Recognition of a Methylobacterium helix-turn-helix regulator by a nanobody

A surface that mixes charged and nonpolar side chains with exposed backbone poses a problem of compensation: each polar group that a binder covers gives up water and needs a suitable partner in return. Such a site is found on this target, a helix-turn-helix transcriptional regulator from Methylobacterium, whose sequence here may represent a single domain. All structures and binding effects described below come from computation, and none is measured.

Target sequence: MDIELAARQLEALGNPTRLKVYRALAGAGREGLPVGELQRRVGIPASTLSHHLRRLIETGLAVQERQATTLLSRAVQPAMRSLVAFLAEGCGVD

Starting nanobody: QVQLVESGGGLVQAGGSLRLSCAASGFISGYPYRGWYRQAPGKEREFVAAISRLDGRTYYADSVKGRFTISRDNAKNTVYLQMNSLKPEDTAVYYCAVAKIYDKDDPGAVDYWGQGTQVTVSS

Structure prediction before any mutation:
Amino acid sequence: MDIELAARQLEALGNPTRLKVYRALAGAGREGLPVGELQRRVGIPASTLSHHLRRLIETGLAVQERQATTLLSRAVQPAMRSLVAFLAEGCGVD
Amino acid sequence: QVQLVESGGGLVQAGGSLRLSCAASGFISGYPYRGWYRQAPGKEREFVAAISRLDGRTYYADSVKGRFTISRDNAKNTVYLQMNSLKPEDTAVYYCAVAKIYDKDDPGAVDYWGQGTQVTVSS
């Protein structure tokens, strides 16, 4: 795990709204969510959601794929596991 | 700047195998998808296979499922396309592709293309 990447991922998760977006994606599992469903679950405007998704995508915490006319977003579970493991190793004290 | 270097194309008999490689250089953060498209003469560029370098999920065109395998080596920033049981209809220029968003039905969603490598399958 690269410390620069870990820092960027922590910075991306350090926003309450963006953390809610990430948690909604992580809870949806391997298939992810359409953008409209994600918007409804978090309760924010579409433009605000796009901004937060971009931040998560840029750091590798989320990815998007289009299936026909539907844009799906999903959490990158291996990236979160690596981040948690990195922090537990180096930041496991009070 | 992203640069893609393809290798492994060539001439092969039907039923044979080839392995394509695509090494990426330059900064490609935020571009998780790597893949291959192909273009036969007089046809539009079509999707072949893709992989997410972040979670390893793979995607294949129906015409190549079971015969082609896409894989990655993240340490070398390289993706491979193992092509088995090749058919004359697999003859095309194969292009390495890098994308932010996976969209198999829209080649315009690809952010960076390689120069292409010719694969010719003779009967």

Residues are numbered sequentially along each chain, without an antibody numbering scheme. The nanobody's three binding loops, CDR1 to CDR3, face target strands carrying Val63 to Arg66 and Arg74, along with neighbouring helix and loop residues. Changes are always in the binder. Each design is built on and compared with the reference, the best design up to that point, which is initially the starting nanobody.

Design 1. Ser52Gly/Asp55Glu/Asp103Gly alters CDR2 and CDR3. Ser52 only grazes target Arg74, Asp55 forms a salt bridge with that arginine and rests against Pro78, and Asp103 pairs with target Arg66. The design scores far below the reference. No reliable binding geometry emerges, and the loss cannot be assigned to any one of the three changes.

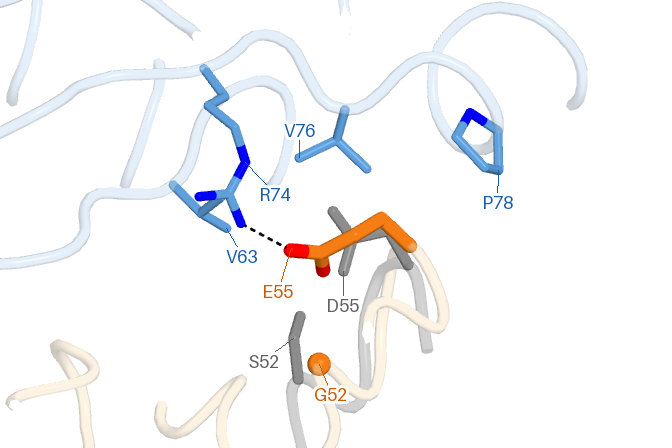
Asp55Glu and Ser52Gly beside target Val63, Arg74, Val76 and Pro78, with old side chains in gray, new ones in orange and target residues in blue. In every panel, a dashed line is a polar contact in that particular model; a bond that most other predictions lack is treated as absent in the text.

Design 2. Ser52Trp puts a large indole in place of the small CDR2 side chain at the edge of target Arg74. Predicted binding is much weaker. The complex has no dependable arrangement, which suggests that there is too little room here for such a ring.

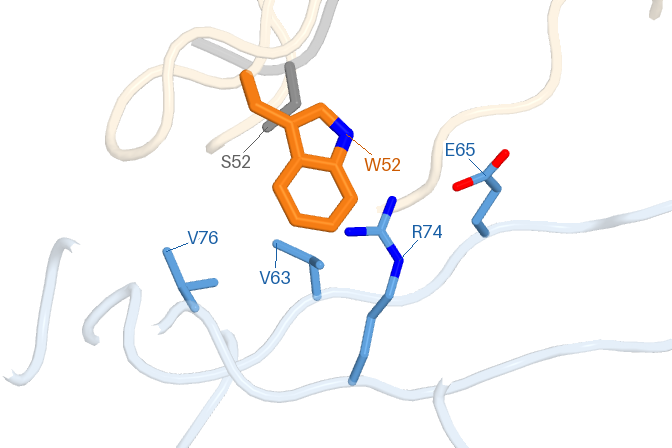
Ser52Trp with target Val63, Glu65, Arg74 and Val76.

Design 3. Asp55Tyr exchanges the carboxylate that pairs with target Arg74 for a phenol. Predicted affinity decreases sharply, and the nanobody's placement becomes uncertain. Tyrosine cannot form the salt bridge, and its bulk may be hard to accommodate near target Pro78.

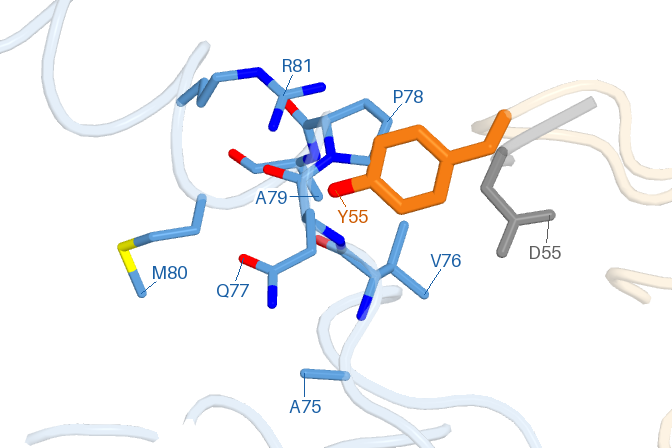
Asp55Tyr, overlaid on the reference pose, with target residues Ala75 to Arg81.

Design 4. Pro32Trp replaces the CDR1 proline lying against target Val63. The change is predicted to destabilize the complex severely, leaving no well-defined pose. A compact, rigid ring probably suits this nonpolar contact, whereas tryptophan both adds bulk and releases a backbone restraint.

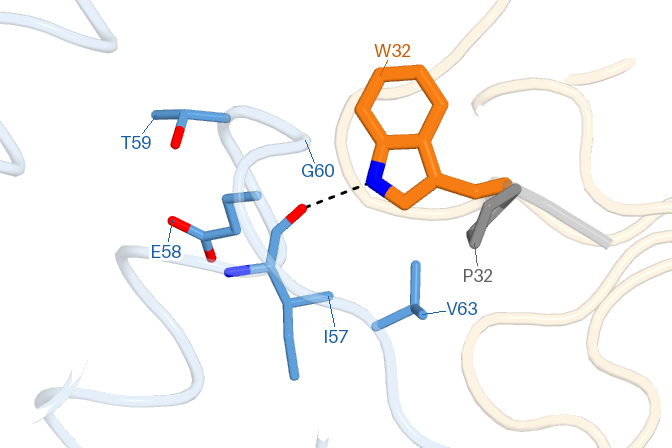
Pro32Trp with target residues Ile57 to Gly60 and Val63.

Design 5. Asp55Ser substitutes a small, neutral hydroxyl for the partner of target Arg74. This design falls far below the reference, again without a trustworthy pose. Since a small residue fails as a large one does, crowding alone is an unlikely explanation, and the missing charge probably matters.

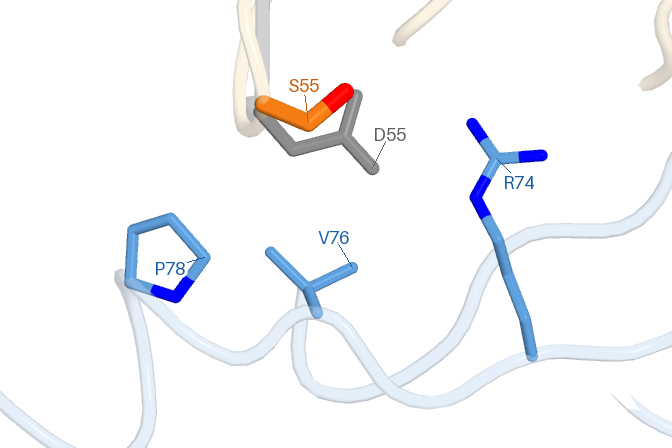
Asp55Ser, overlaid on the reference pose, with target Arg74, Val76 and Pro78.

Design 6. Asp103Gln turns the CDR3 acid that packs and pairs with target Arg66 into a longer, neutral amide. Predicted affinity increases. Gln103 stays against Arg66 without the salt bridge, and binder Ile101 gains contact with target Leu71. An exposed ion pair may barely repay the cost of shedding water, and glutamine may let the loop settle better. This design becomes the reference.

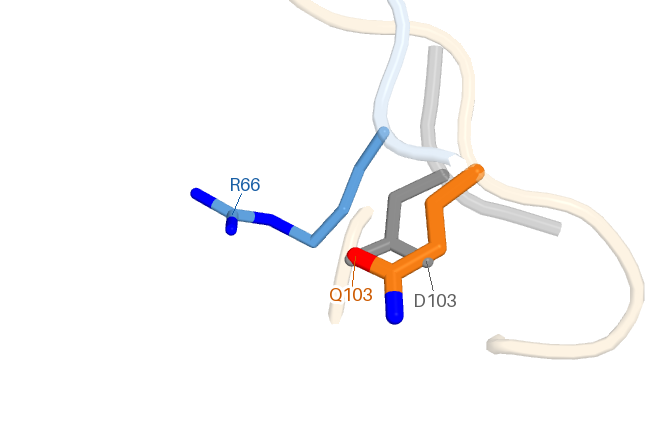
Asp103Gln with target Arg66.

Design 7. Ser29Pro/Arg57Lys/Tyr102Phe changes all three loops. Ser29 hydrogen-bonds to the backbone of target Glu58. Arg57 bonds to the backbone of target Arg30 and packs against Arg74, close to both positive charges. Tyr102 lies on target Glu65 and makes backbone-to-backbone hydrogen bonds with Gln64 and Arg66. Together the changes are predicted to stabilize the complex. Pro29 now touches target Thr59, and Lys57 leaves Arg30 and forms a salt bridge with Glu65 while remaining against Arg74. Phe102 keeps the tyrosine's contacts, although Ile101 loses Leu71. Better charge matching is a plausible contribution, but no change is tested alone. All three pass into the new reference.

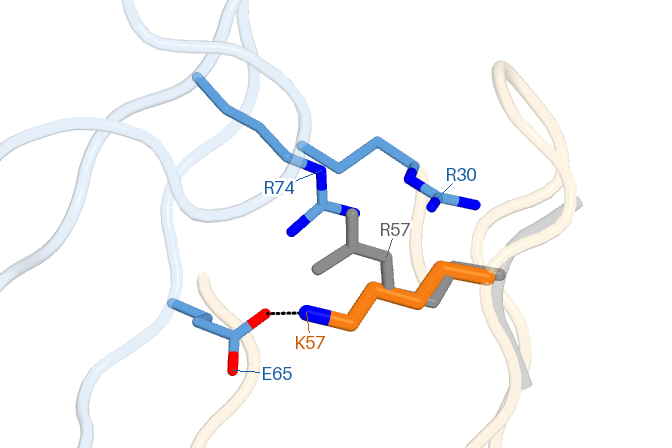
Arg57Lys with target Arg30, Glu65 and Arg74.

Design 8. Gln103Asp returns an acid to the position where glutamine rests on target Arg66. Predicted binding is much weaker. The salt bridge reappears, yet binder Pro29 loses contact with target Thr59. Glutamine is thus preferred in both backgrounds, perhaps because the acid is costlier to desolvate or shifts the binder. A visible ion pair need not be a net gain.

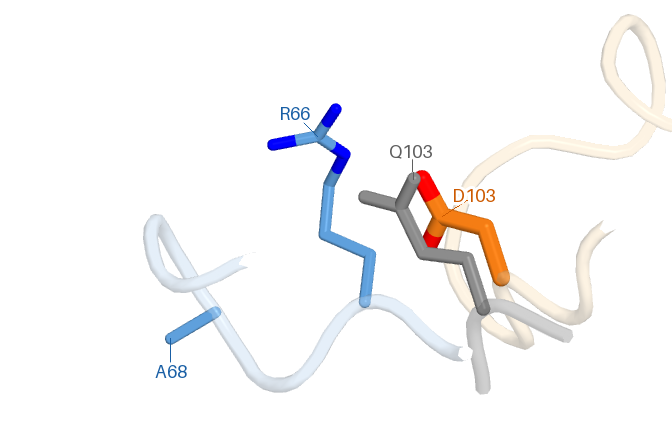
Gln103Asp with target Arg66 and Ala68.

Design 9. Tyr59Gly removes a CDR2 side chain that packs against target Glu65 and hydrogen-bonds to both Glu65 and Arg74. The design scores far below the reference. Glycine makes no lasting contact, binder Pro29 leaves target Thr59, and Phe102 loses its backbone bond to Gln64. A new hydrogen bond from binder Tyr33 to Arg74 does not compensate. Tyr59 appears to steady the interface well beyond its immediate neighbours.

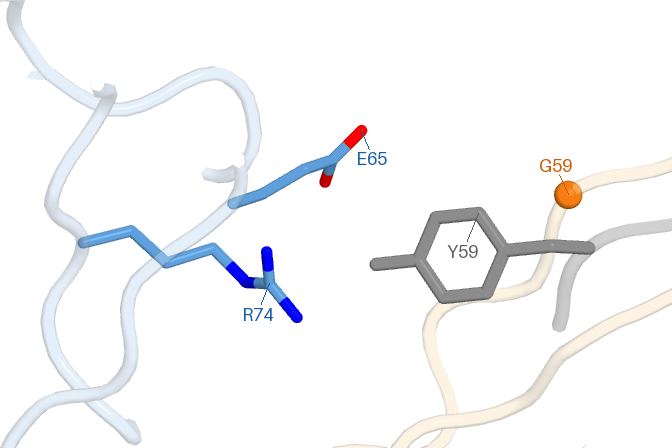
Tyr59Gly with target Glu65 and Arg74.

Design 10. Asp55Gln offers target Arg74 a neutral amide instead of its salt-bridge partner. The predicted loss of affinity is large, and no convincing pose remains. The substitution that helps beside Arg66 does not transfer to Arg74, where a charged partner seems to be needed.

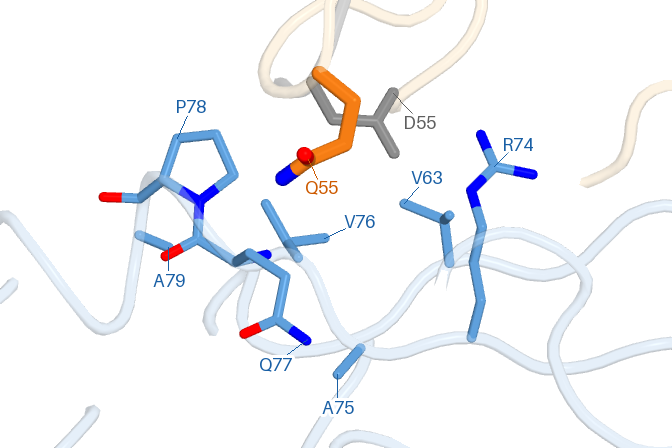
Asp55Gln, overlaid on the reference pose, with target Val63 and residues Arg74 to Ala79.

Design 11. Tyr33Phe/Asp55Asn/Tyr59Leu removes two hydroxyls and a charge. Tyr33 lies against target Val63 and Gln64 and bonds to the Gln64 backbone, Asp55 pairs with Arg74, and Tyr59 bonds to Glu65 and Arg74. The complex is predicted to be greatly destabilized, with no settled geometry. The loss of several polar partners is a likely cause, though their shares cannot be separated.

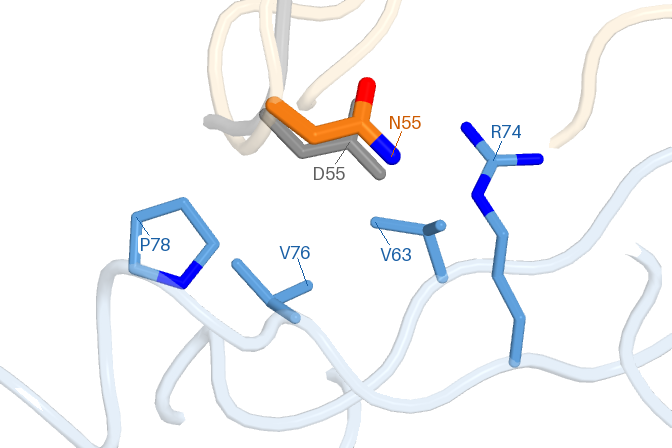
Asp55Asn, overlaid on the reference pose, with target Val63, Arg74, Val76 and Pro78.

Design 12. Pro29Ala/Leu54Tyr/Asp55Gln alters the proline on target Thr59, the CDR2 leucine on Gly60 and Val76, and the acid at Arg74. Predicted affinity drops steeply, and the binding mode is unresolved. Asp55Gln does comparable harm alone, so little can be learned about the other two changes.

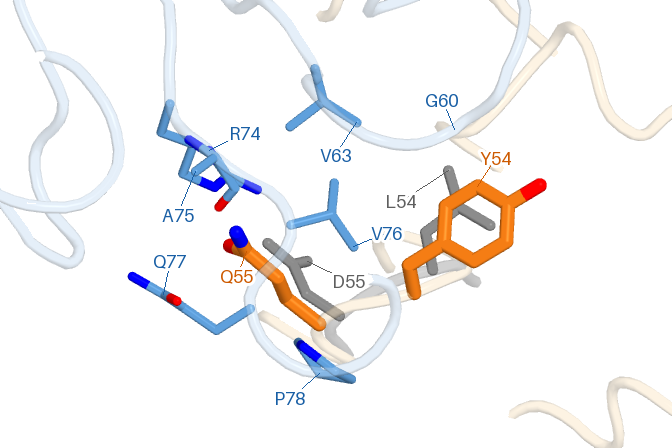
Leu54Tyr and Asp55Gln, overlaid on the reference pose, with target Gly60, Val63 and residues Arg74 to Pro78.

Design 13. Phe102Ser removes the ring from the residue that covers target Glu65 and pairs through its backbone with Gln64 and Arg66. The result scores far below the reference and has no reliable pose. Serine has the same backbone bonding groups, so the ring probably contributes by packing and by holding them in register.

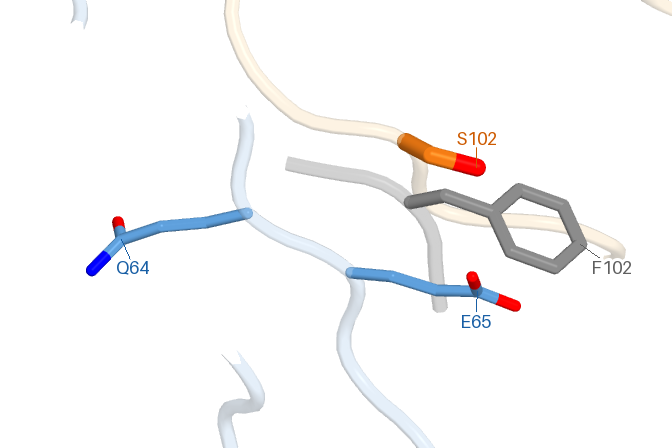
Phe102Ser with target Gln64 and Glu65.

Design 14. Tyr33Asn/Ser52Ile/Phe102Leu replaces the aromatic residues on target Val63, Gln64 and Glu65 and enlarges the serine that brushes Arg74. Binding is predicted to be far weaker, and the nanobody finds no definite position. Reduced packing along the strand or crowding at binder position 52 could each contribute.

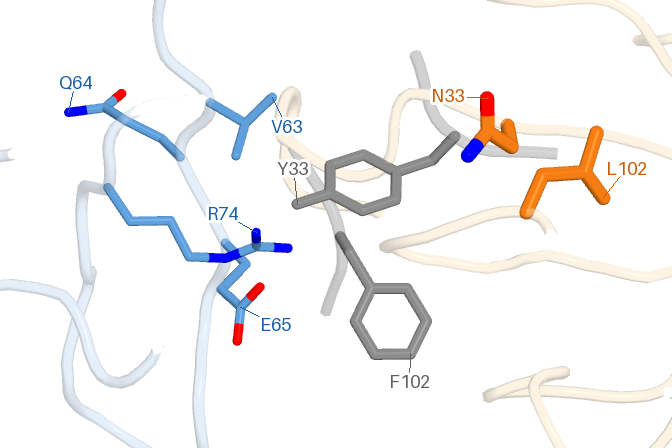
Tyr33Asn and Phe102Leu with target Val63, Gln64, Glu65 and Arg74.

Design 15. Asp55Glu lengthens the acid between target Arg74 and Pro78 by one methylene group. Predicted affinity decreases greatly. Glu55 keeps the salt bridge and packs against Arg74, and binder Tyr33 gains a hydrogen bond to that arginine. However, the Pro78 contact disappears, binder Leu54 leaves Gly60, and Lys57 no longer packs on Arg74. Charge alone seems insufficient, probably because the extra length displaces CDR2.

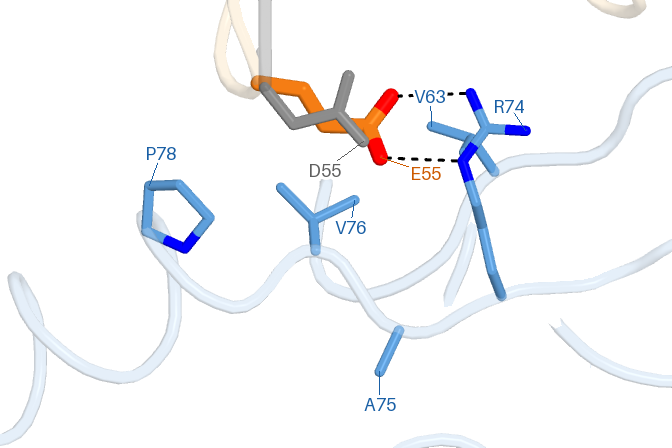
Asp55Glu with target Val63, Arg74, Ala75, Val76 and Pro78.

Design 16. Phe102Trp enlarges the ring over target Glu65, at the residue whose backbone pairs with Gln64 and Arg66. The change is predicted to destabilize the complex strongly. Trp102 retains the Glu65 packing and the bond to Arg66 but loses the bond to Gln64. With serine also disfavoured, a single six-membered ring appears to be the best size for preserving this pairing.

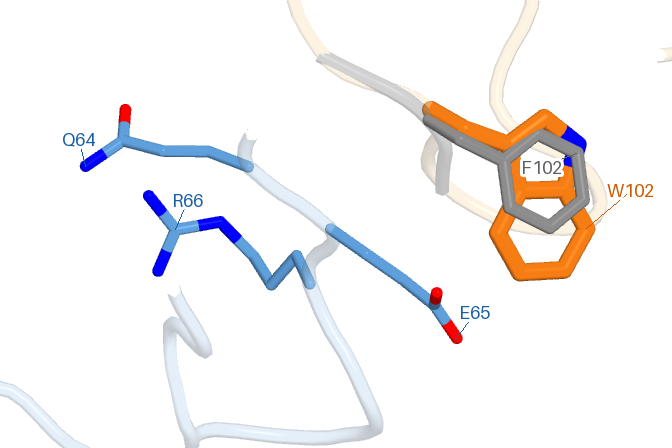
Phe102Trp with target Gln64, Glu65 and Arg66.

Design 17. Gly30Arg/Ser52Asn/Gln103Asp changes a CDR1 glycine that skims target Ile57 and Glu58, the serine near Arg74, and the glutamine on Arg66. It scores far below the reference. The binder's new Arg30 finds no stable partner, Asn52 only brushes Val63 and Arg74, and Asp103 touches Arg66 without a salt bridge. Binder Leu54 loses Gly60, and Phe102 loses its bond to Gln64. Gln103Asp is costly alone, leaving the effects of the other changes uncertain.

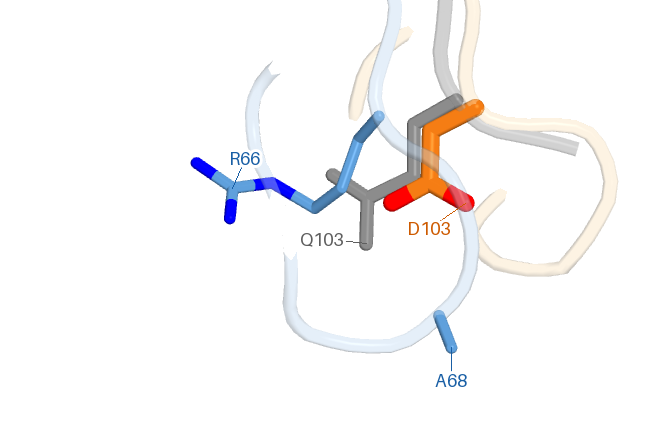
Gln103Asp with target Arg66 and Ala68.

Design 18. Leu54Ser/Ile101Gln/Gln103Phe makes polar the leucine on target Gly60 and Val76 and the isoleucine on Gln64 and Glu65, and presents a ring to Arg66. Predicted binding is much weaker, with no credible pose. Losing two nonpolar contacts could account for this, but a contribution from Phe103 cannot be excluded.

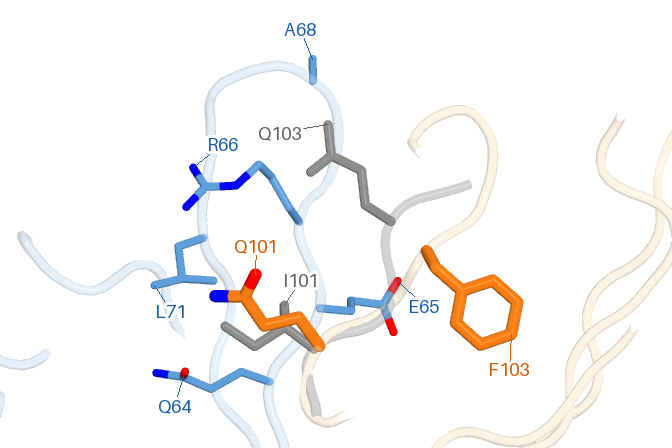
Ile101Gln and Gln103Phe, overlaid on the reference pose, with target Gln64, Glu65, Arg66, Ala68 and Leu71.

Design 19. Pro32Gly/Ser52Arg/Leu54Ala trims the residues that pack on target Val63, Gly60 and Val76 and replaces the serine beside Arg74 with a cation. Predicted affinity falls sharply, and the geometry is undetermined. Lost packing, a looser CDR1 and charge repulsion are all possible causes.

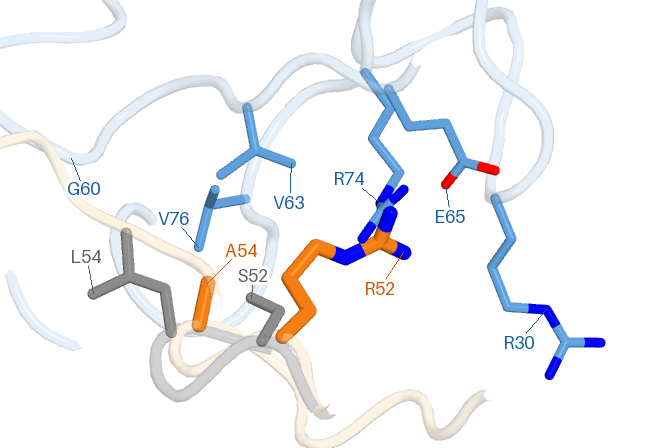
Leu54Ala and Ser52Arg, overlaid on the reference pose, with target Arg30, Gly60, Val63, Glu65, Arg74 and Val76.

The best design overall is design 7, which carries Ser29Pro/Arg57Lys/Tyr102Phe/Asp103Gln. It scores far above the starting nanobody, although its predicted interface is only moderately certain.

Final nanobody: QVQLVESGGGLVQAGGSLRLSCAASGFIPGYPYRGWYRQAPGKEREFVAAISRLDGKTYYADSVKGRFTISRDNAKNTVYLQMNSLKPEDTAVYYCAVAKIFQKDDPGAVDYWGQGTQVTVSS

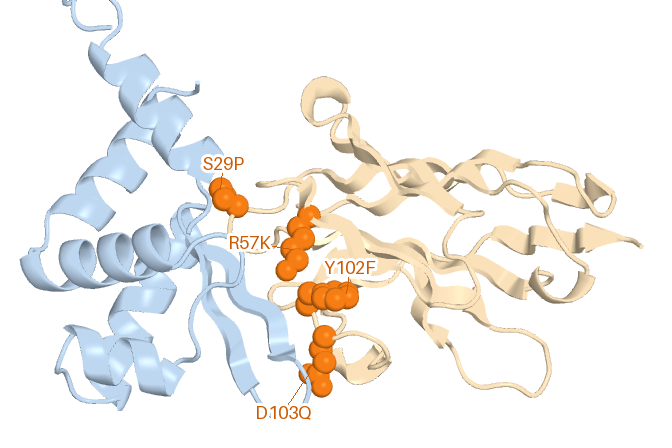
The final complex, with the target in pale blue, the binder in pale orange and side chains that differ from the start as orange spheres.

The predictions favor a binder that pairs its backbone with target Gln64 and Arg66 while satisfying the charges of Glu65 and Arg74. At binder position 55 they favor the short acid aspartate, at 59 a tyrosine bridging both target charges, and at 102 a phenylalanine-sized ring. Position 103 does better with neutral glutamine than with aspartate, even though it faces an arginine. Lys57 beside Glu65 and Pro29 on Thr59 are supported only as part of a combined change.

Around this core, the favoured design keeps compact Pro32 on target Val63, Tyr33 on Val63 and Gln64, Leu54 on Gly60 and Val76, and Ile101 along the strand, although the last three are never varied alone. The changes to avoid are neutralizing or lengthening Asp55, stripping the ring from position 59 or 102, returning aspartate to 103, and placing tryptophan at 32, 52 or 102.